Substitutions in a nanobody against a bacterial system killer suppression protein

The target, a bacterial system killer suppression protein: MDINFATQKLTKIFNSEKLLRKEYGSENVRIIIRRMMVLRAAPTLEDVSHRPPERRHELKRARKGKFTVDLKQPYRLIFKPNHKPLPKKDDGGIDIKRVTAITILGVEDYH

The starting nanobody, numbered sequentially rather than by an antibody scheme: DVQLQASGGGSVQAGGSLRLSCVASQNILNKYINGWYRQVPGSQRERVALIYKDNSVYAGSVEGRFTISRDNAKNSIYLQMNNLKPEDSAVYYCRAFDSRAYWGQGTQVTVSS

Predicted starting complex, target first:
Amino acid sequence: MDINFATQKLTKIFNSEKLLRKEYGSENVRIIIRRMMVLRAAPTLEDVSHRPPERRHELKRARKGKFTVDLKQPYRLIFKPNHKPLPKKDDGGIDIKRVTAITILGVEDYH
Amino acid sequence: DVQLQASGGGSVQAGGSLRLSCVASQNILNKYINGWYRQVPGSQRERVALIYKDNSVYAGSVEGRFTISRDNAKNSIYLQMNNLKPEDSAVYYCRAFDSRAYWGQGTQVTVSS
Repeated sequence: MDINFATQKLTKIFNSEKLLRKEYGSENVRIIIRRMMVLRAAPTLEDVSHRPPERRHELKRARKGKFTVDLKQPYRLIFKPNHKPLPKKDDGGIDIKRVTAITILGVEDYH
Repeated sequence: DVQLQASGGGSVQAGGSLRLSCVASQNILNKYINGWYRQVPGSQRERVALIYKDNSVYAGSVEGRFTISRDNAKNSIYLQMNNLKPEDSAVYYCRAFDSRAYWGQGTQVTVSS
């Protein structure tokens, strides 16, 4: 998929293994690099596995429309579709079969 | 135009090993994400393994049993498959991806109990 970043700071961090390690720690840096490979190689968001190790899923409620893949517990890589308009199914949910571009929002700790 | 040719499939008993090879018509290994995918008839292709530079990624079902590798001098990627299970039976495809995907022809792997 096509990948951009929500901020210049994220762009700079994600383009440097040293900055990734400083920001997110040694264990997460290797996992982040591997998740980015998967996201980049996937033709659509559907092709990103909902099973281990990625465990891709959509967030709920106020954060609906944002997606995560697992890092080292409890951390997640958070992103959203980068389409206007968003591809929708008949039920109004996002059609992940038609998501081909995403924006990385960052790393979050799921407490 | 990039052409990929996969080989090394065959029949093996459970617990056995196979090594798949994929040769490219041109040098693709330094800038492309390379990988192996598999498909059982009637199912969607699934990602088995990816390799890019010094990083490799595996499907959870094959981690610890399969190893992806590359040889830049031979324009080749490999999949070493150890401790094979009947569930690994599929047609295996190699892929190269930059902004466009290039697919090899499939090679059949059959694992019997």

All structures and binding effects described here were computed, not measured.

The first trial made Leu50Tyr in the nanobody's CDR2, where leucine packed against the target's Met37, Val38 and Ala41. The predicted effect was strongly negative. The model could no longer place the nanobody with confidence, suggesting that this hydrophobic patch suited leucine's shape better than a larger, rigid ring.

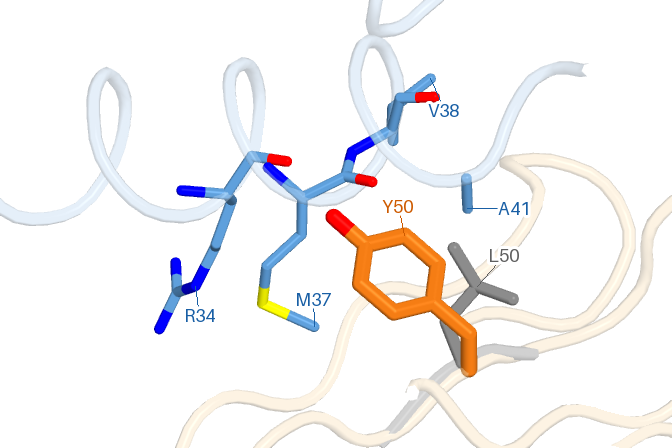
Leu50Tyr laid onto the baseline pose by the target's Met37, Val38 and Ala41, with the old side chain gray, the new one orange and target residues blue. The close-ups each come from a single predicted structure, whose polar contacts are dashed; some don't hold up in repeat predictions, and the text doesn't count them.

Ile51Val shortened a CDR2 residue that only grazed the target's Met37. Predicted binding was essentially unchanged, and the baseline stayed. Valine made the same glancing contact, so the lost carbon probably contributed little.

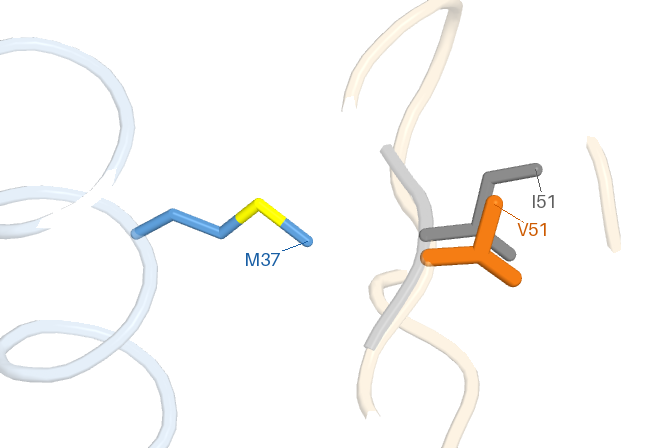
Ile51Val near the target's Met37.

Next came Ile51Tyr + Asn55Arg + Arg95Tyr. Besides Ile51, this replaced CDR2's Asn55, which lay against the target's Ile33 and Met37, and CDR3's Arg95, which hydrogen-bonded to the target's Ala41 backbone. The variant was predicted to bind more weakly. It adopted a different pose: Tyr51 had no lasting contact, Tyr95 met the target's Met37, and Arg55 reached its Pro43 and formed a salt bridge with its Asp47. These contacts apparently did not make up for the original arrangement.

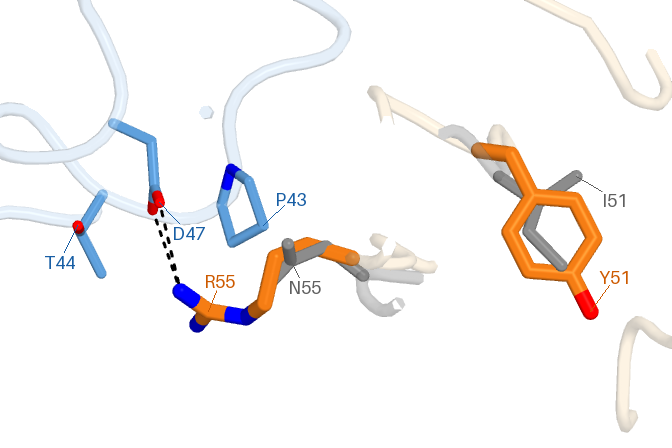
Asn55Arg and Ile51Tyr with the target's Pro43, Thr44 and Asp47, the old binder laid onto the new pose.

Ile51Leu moved the branch point of the side chain bordering the target's Met37. The computed effect was neutral, leaving the baseline in place. Leucine also just brushed Met37, suggesting that this peripheral position tolerated similar aliphatic residues.

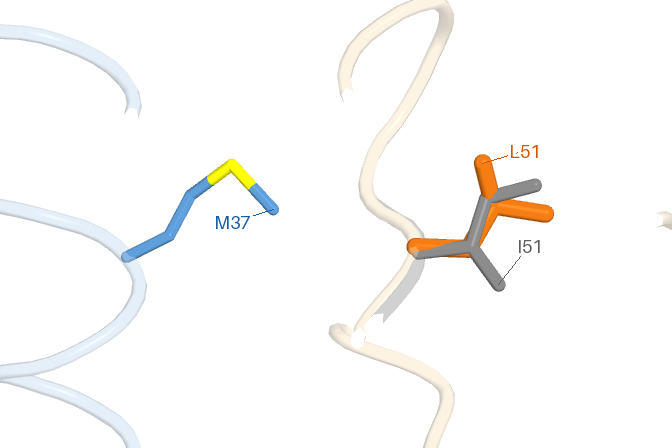
Ile51Leu near the target's Met37.

Ile33Val + Leu50Phe + Ile51Gly altered two residues that met the target's Met37, along with the nanobody's Ile33, a CDR1 residue resting on the target's Arg40 and Ala41. By the model, this design was far less likely to bind. No reliable pose emerged. Another ring at position 50 echoed the first trial, although the other substitutions could also have mattered.

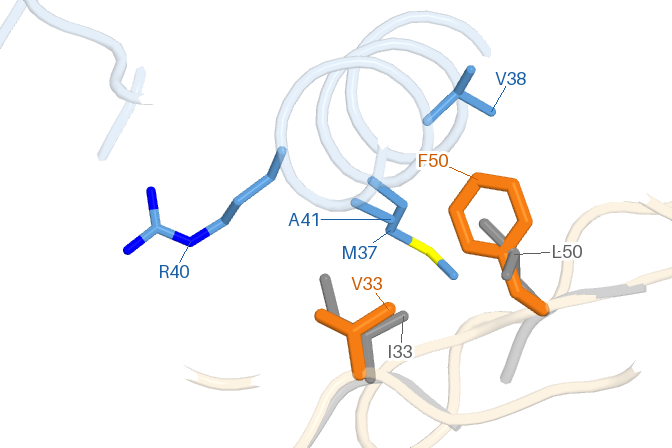
Leu50Phe and Ile33Val laid onto the baseline pose by the target's Met37, Val38, Arg40 and Ala41.

Ile33Val + Leu50Ile + Ser56Gln changed both nanobody residues flanking the target's Ala41 patch at positions 33 and 50, plus a CDR2 serine that skimmed the target's Arg34. The set was computed to be highly unfavorable, and its placement was uncertain. Even conservative swaps may have spoiled a close fit, but none was isolated here.

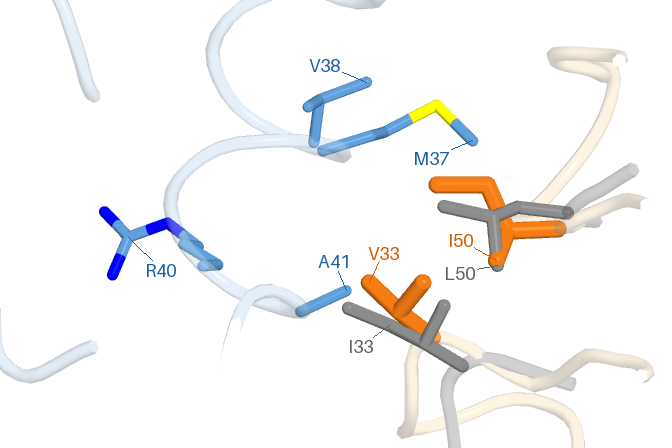
Leu50Ile and Ile33Val with the target's Met37, Val38, Arg40 and Ala41.

Leu50Tyr + Ser56Asp + Arg95Val replaced the leucine on the hydrophobic patch, the serine near the target's Arg34 and the arginine bonded to its Ala41 backbone. Together they were predicted to destabilize the complex severely. Again the model settled on no dependable pose. Leu50Tyr had done that alone, so little could be learned about its companions.

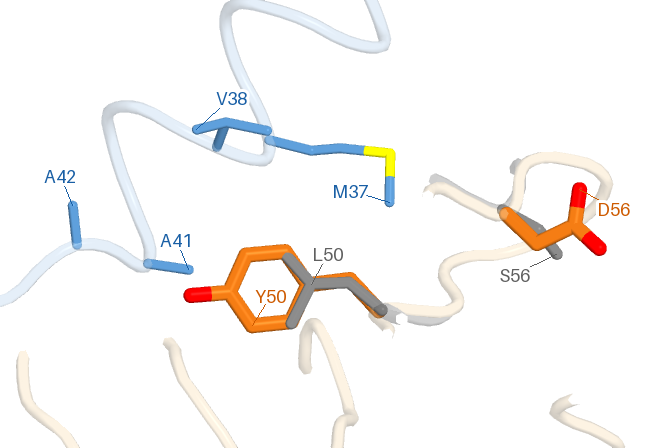
Leu50Tyr and Ser56Asp with the target's Met37, Val38, Ala41 and Ala42.

Asn55Tyr enlarged the small polar residue lying against the target's Ile33 and Met37. The variant was predicted to bind more tightly and became the baseline. Tyrosine kept those contacts, added packing on the target's Arg30 and Arg34, and hydrogen-bonded to its Glu17. The ring probably covered more of the helical surface, including the arginines' nonpolar stems, while the hydroxyl reached an acidic partner.

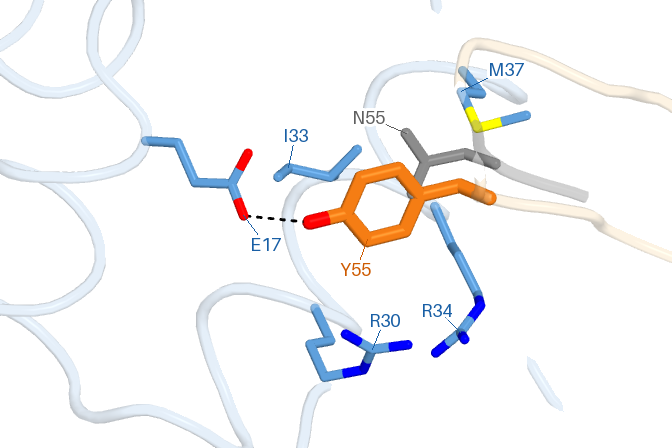
Asn55Tyr among the target's Glu17, Arg30, Ile33, Arg34 and Met37.

In Ile51Ala + Phe97Tyr, the isoleucine had lightly touched the target's Met37, and the CDR3 phenylalanine had packed on its Arg40 and Ala41. The predicted effect was negative. Both replacements kept those contacts, and the nanobody's Ile33 gained one with Ala41, so the contacts did not explain the decline.

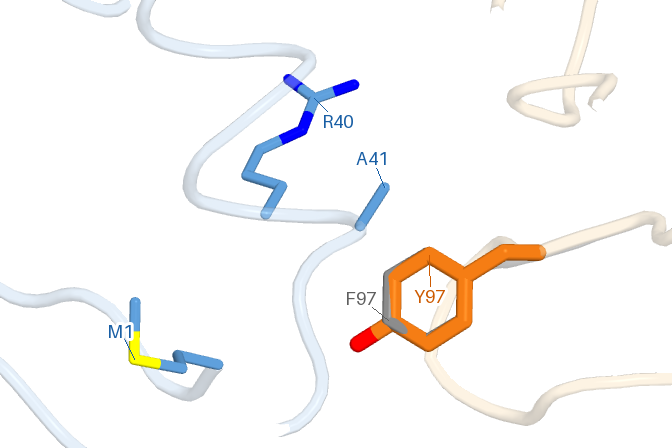
Phe97Tyr with the target's Met1, Arg40 and Ala41.

Lys53Tyr replaced a CDR2 lysine that had no consistent contact with the target. This was computed to be unfavorable. Tyrosine made no steady contact either, but the pose shifted, hinting at an indirect effect through the loop.

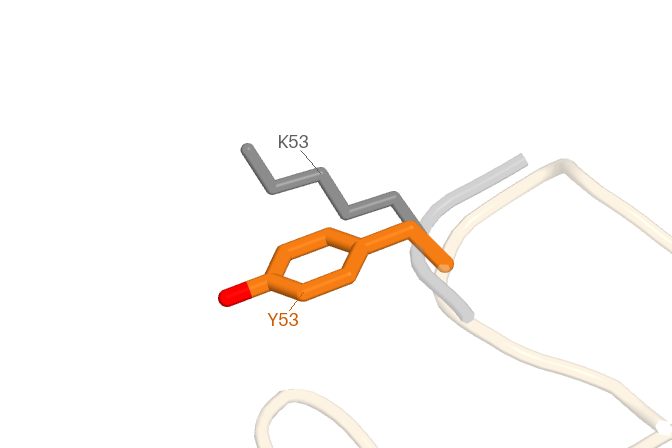
Lys53Tyr, with no target residue close enough to draw.

Tyr55Arg exchanged the ring that spanned the target's Arg30, Ile33, Arg34 and Met37 and bonded to its Glu17. The design was predicted to bind much more weakly. Arginine formed a salt bridge with Glu17 but packed only on the target's Ile33, while the nanobody's framework Gln44 gained a hydrogen bond and packing with the target's Glu46. Broad coverage seemed to matter more than a charge pair, and the target's nearby arginines may have disfavored another positive charge.

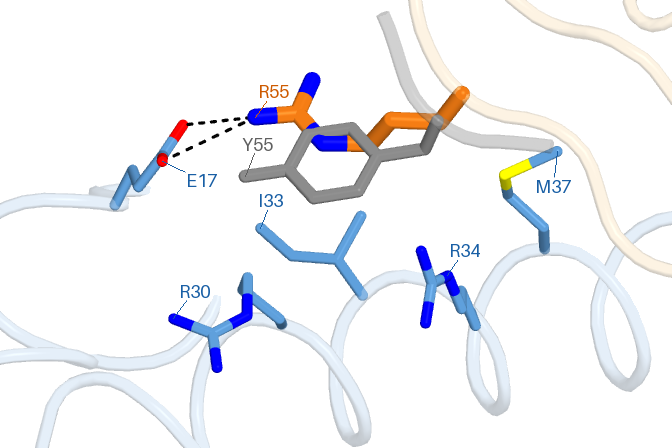
Tyr55Arg among the target's Glu17, Arg30, Ile33, Arg34 and Met37.

Leu29Ser + Tyr52Gln combined a CDR1 position without steady target contact and a CDR2 tyrosine resting on the target's Met37. The pair was predicted to stabilize the complex and was carried forward. Ser29 stayed off the interface, Gln52 still packed on Met37, and the nanobody's Ile33 picked up contact with the target's Ala41. A slimmer residue at 52 may have eased the fit, though neither substitution was tested alone.

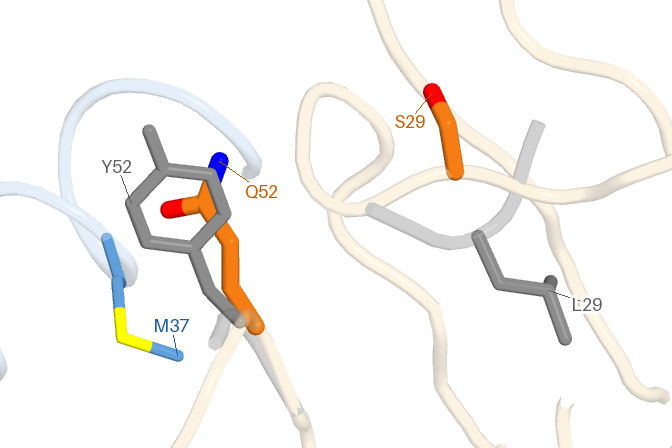
Tyr52Gln and Leu29Ser, with the target's Met37.

Gln52Ala + Val57Asp + Ala101Asp followed. The glutamine had touched the target's Met37, the CDR2 valine had packed on its Arg34, Met37 and Val38, and the CDR3 alanine had no regular partner. The model rated this variant less likely to bind. Ala52 still met Met37, and Asp101 found no partner. Asp57 formed a salt bridge with Arg34 and kept Val38, but lost Met37 and sat near the target's like-charged Glu54. Tyr55 also lost Met37, and Phe97 lost the target's Arg40. Reduced packing and repulsion plausibly outweighed the salt bridge.

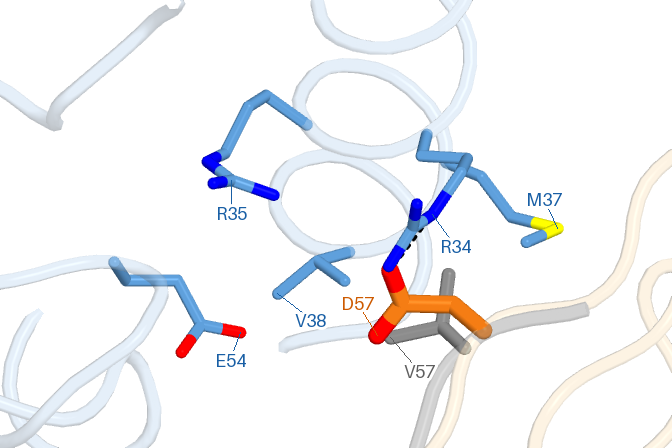
Val57Asp with the target's Arg34, Met37, Val38 and Glu54.

Asn34Leu + Lys53Tyr changed CDR1 and CDR2 residues that both lacked steady target contact. The predicted effect was negative. Neither replacement engaged the target, yet Leu50 lost the target's Val38 and Tyr55 lost its Met37, suggesting a disturbance passed along the loops.

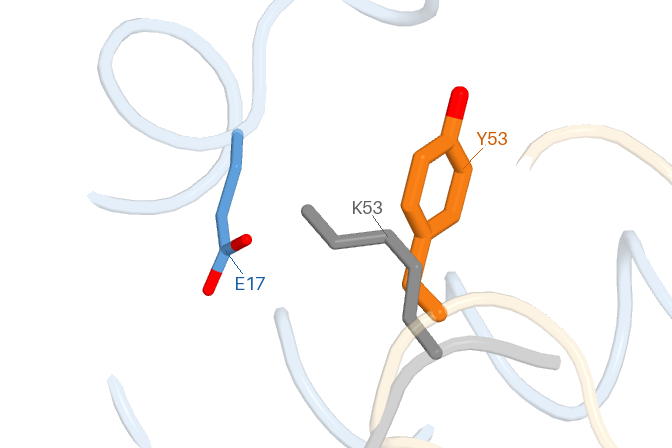
Lys53Tyr with the target's Glu17.

Lys53Tyr + Ser56Thr + Phe97Ile replaced the same unengaged lysine, a serine that now made a backbone hydrogen bond with the target's Arg34, and the phenylalanine on its Arg40 and Ala41. The combination was computed to be favorable and became the baseline. Each position kept its earlier role, while the gains appeared in the framework. The nanobody's Tyr37 bonded to the target's Ala41 backbone and packed on its Pro43, and Gln44 bonded to its Glu46 backbone, although the nanobody's Ile33 lost Ala41. A smaller residue at 97 may have let the framework settle closer, but no single substitution could be credited.

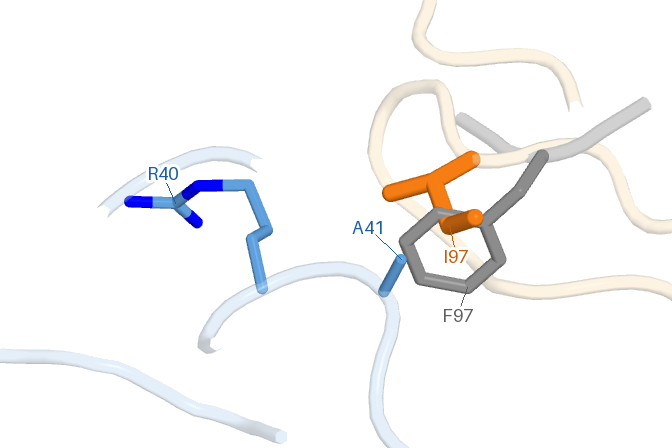
Phe97Ile with the target's Arg40 and Ala41.

Leu50Ile + Tyr55Val + Arg95Lys altered the leucine on the target's Met37, Val38 and Ala41, the tyrosine reaching its Glu17, and the arginine that bonded to its Ala41 backbone and now also packed on Pro43. The predicted effect was strongly negative. Ile50 lost Ala41, Val55 touched only the target's Ile33 and Met37, and Lys95 kept the hydrogen bond but lost Pro43. The framework's Tyr37 and Arg45 also left Pro43, and Gln44 lost its bond to Glu46. Thinner packing across the interface was the likely cause.

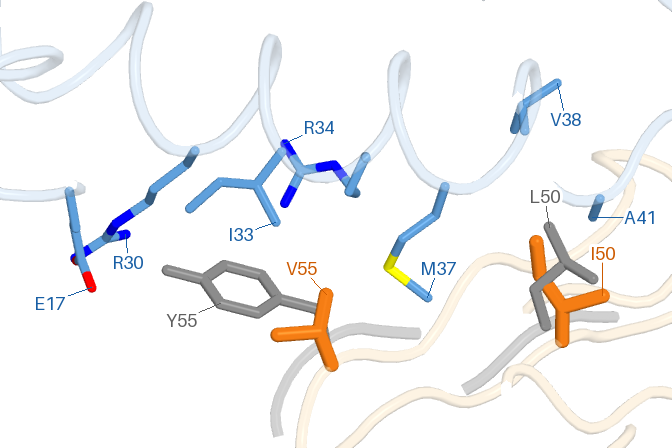
Tyr55Val and Leu50Ile with the target's Glu17, Arg30, Ile33, Arg34, Met37, Val38 and Ala41.

Tyr55Leu + Ile97Leu put leucine in place of that broadly packed tyrosine and of the isoleucine on the target's Arg40 and Ala41. This design was predicted to bind more weakly. Leu55 lacked the Glu17 bond and only grazed the target's Ile33, Arg34 and Met37, while Leu97 kept just Ala41. Hydrophobicity apparently was not enough without the reach and shape to fit.

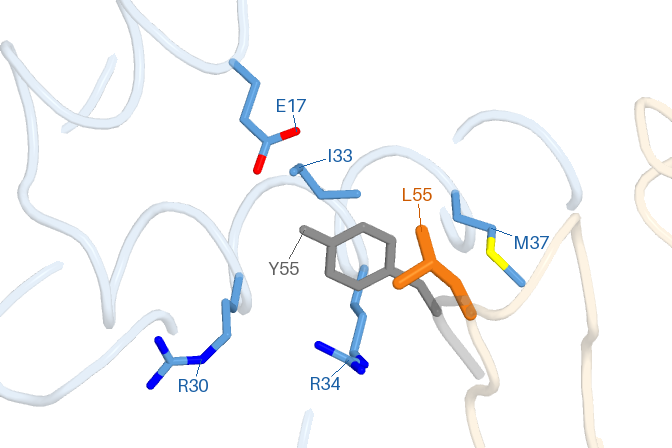
Tyr55Leu among the target's Glu17, Arg30, Ile33, Arg34 and Met37.

The best design overall carried Leu29Ser + Tyr52Gln + Lys53Tyr + Asn55Tyr + Ser56Thr + Phe97Ile. It had a confidently modelled interface and was predicted to bind far more tightly than the start.

Its sequence: DVQLQASGGGSVQAGGSLRLSCVASQNISNKYINGWYRQVPGSQRERVALIQYDYTVYAGSVEGRFTISRDNAKNSIYLQMNNLKPEDSAVYYCRAIDSRAYWGQGTQVTVSS

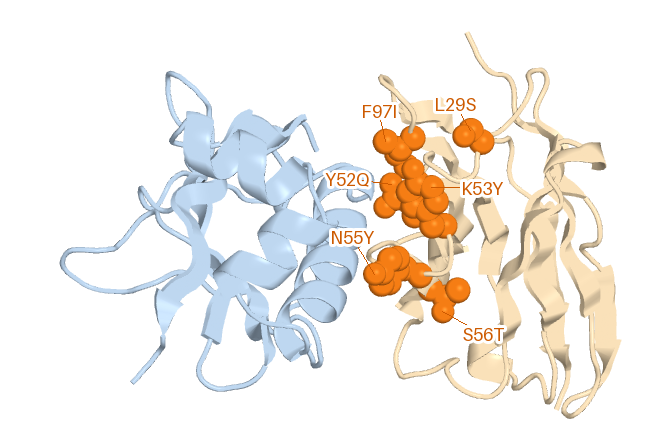
The final complex, with the target pale blue, the nanobody pale orange and the side chains that differ from the start as orange spheres.

The predictions favor a binder that covers the target's helical face from Arg30 to Ala41. On the nanobody, that means leucine at 50 against Met37, Val38 and Ala41, tyrosine at 55 for broad packing and a hydrogen bond to Glu17, and a compact nonpolar residue such as valine at 57. Isoleucines at 33 and 97 meet the target's Arg40, while Gln52 and Thr56 contact its Met37 and Arg34 respectively, although these choices were tested only in combinations. Position 51 tolerates valine or leucine.

Beyond that helix, the modelled interface relies on the nanobody's Arg95 and Tyr37 bonding to the target's Ala41 backbone and, with Trp103, packing on its Pro43. The framework's Gln44, Arg45 and Arg47 pair with the target's Glu46, Asp47 and Glu54. The predictions argue against aromatic rings at 50, arginine or aliphatic residues at 55, and probably a negative charge at 57. They also discourage trading packing for a salt bridge, or assuming that a residue without target contacts is free to change.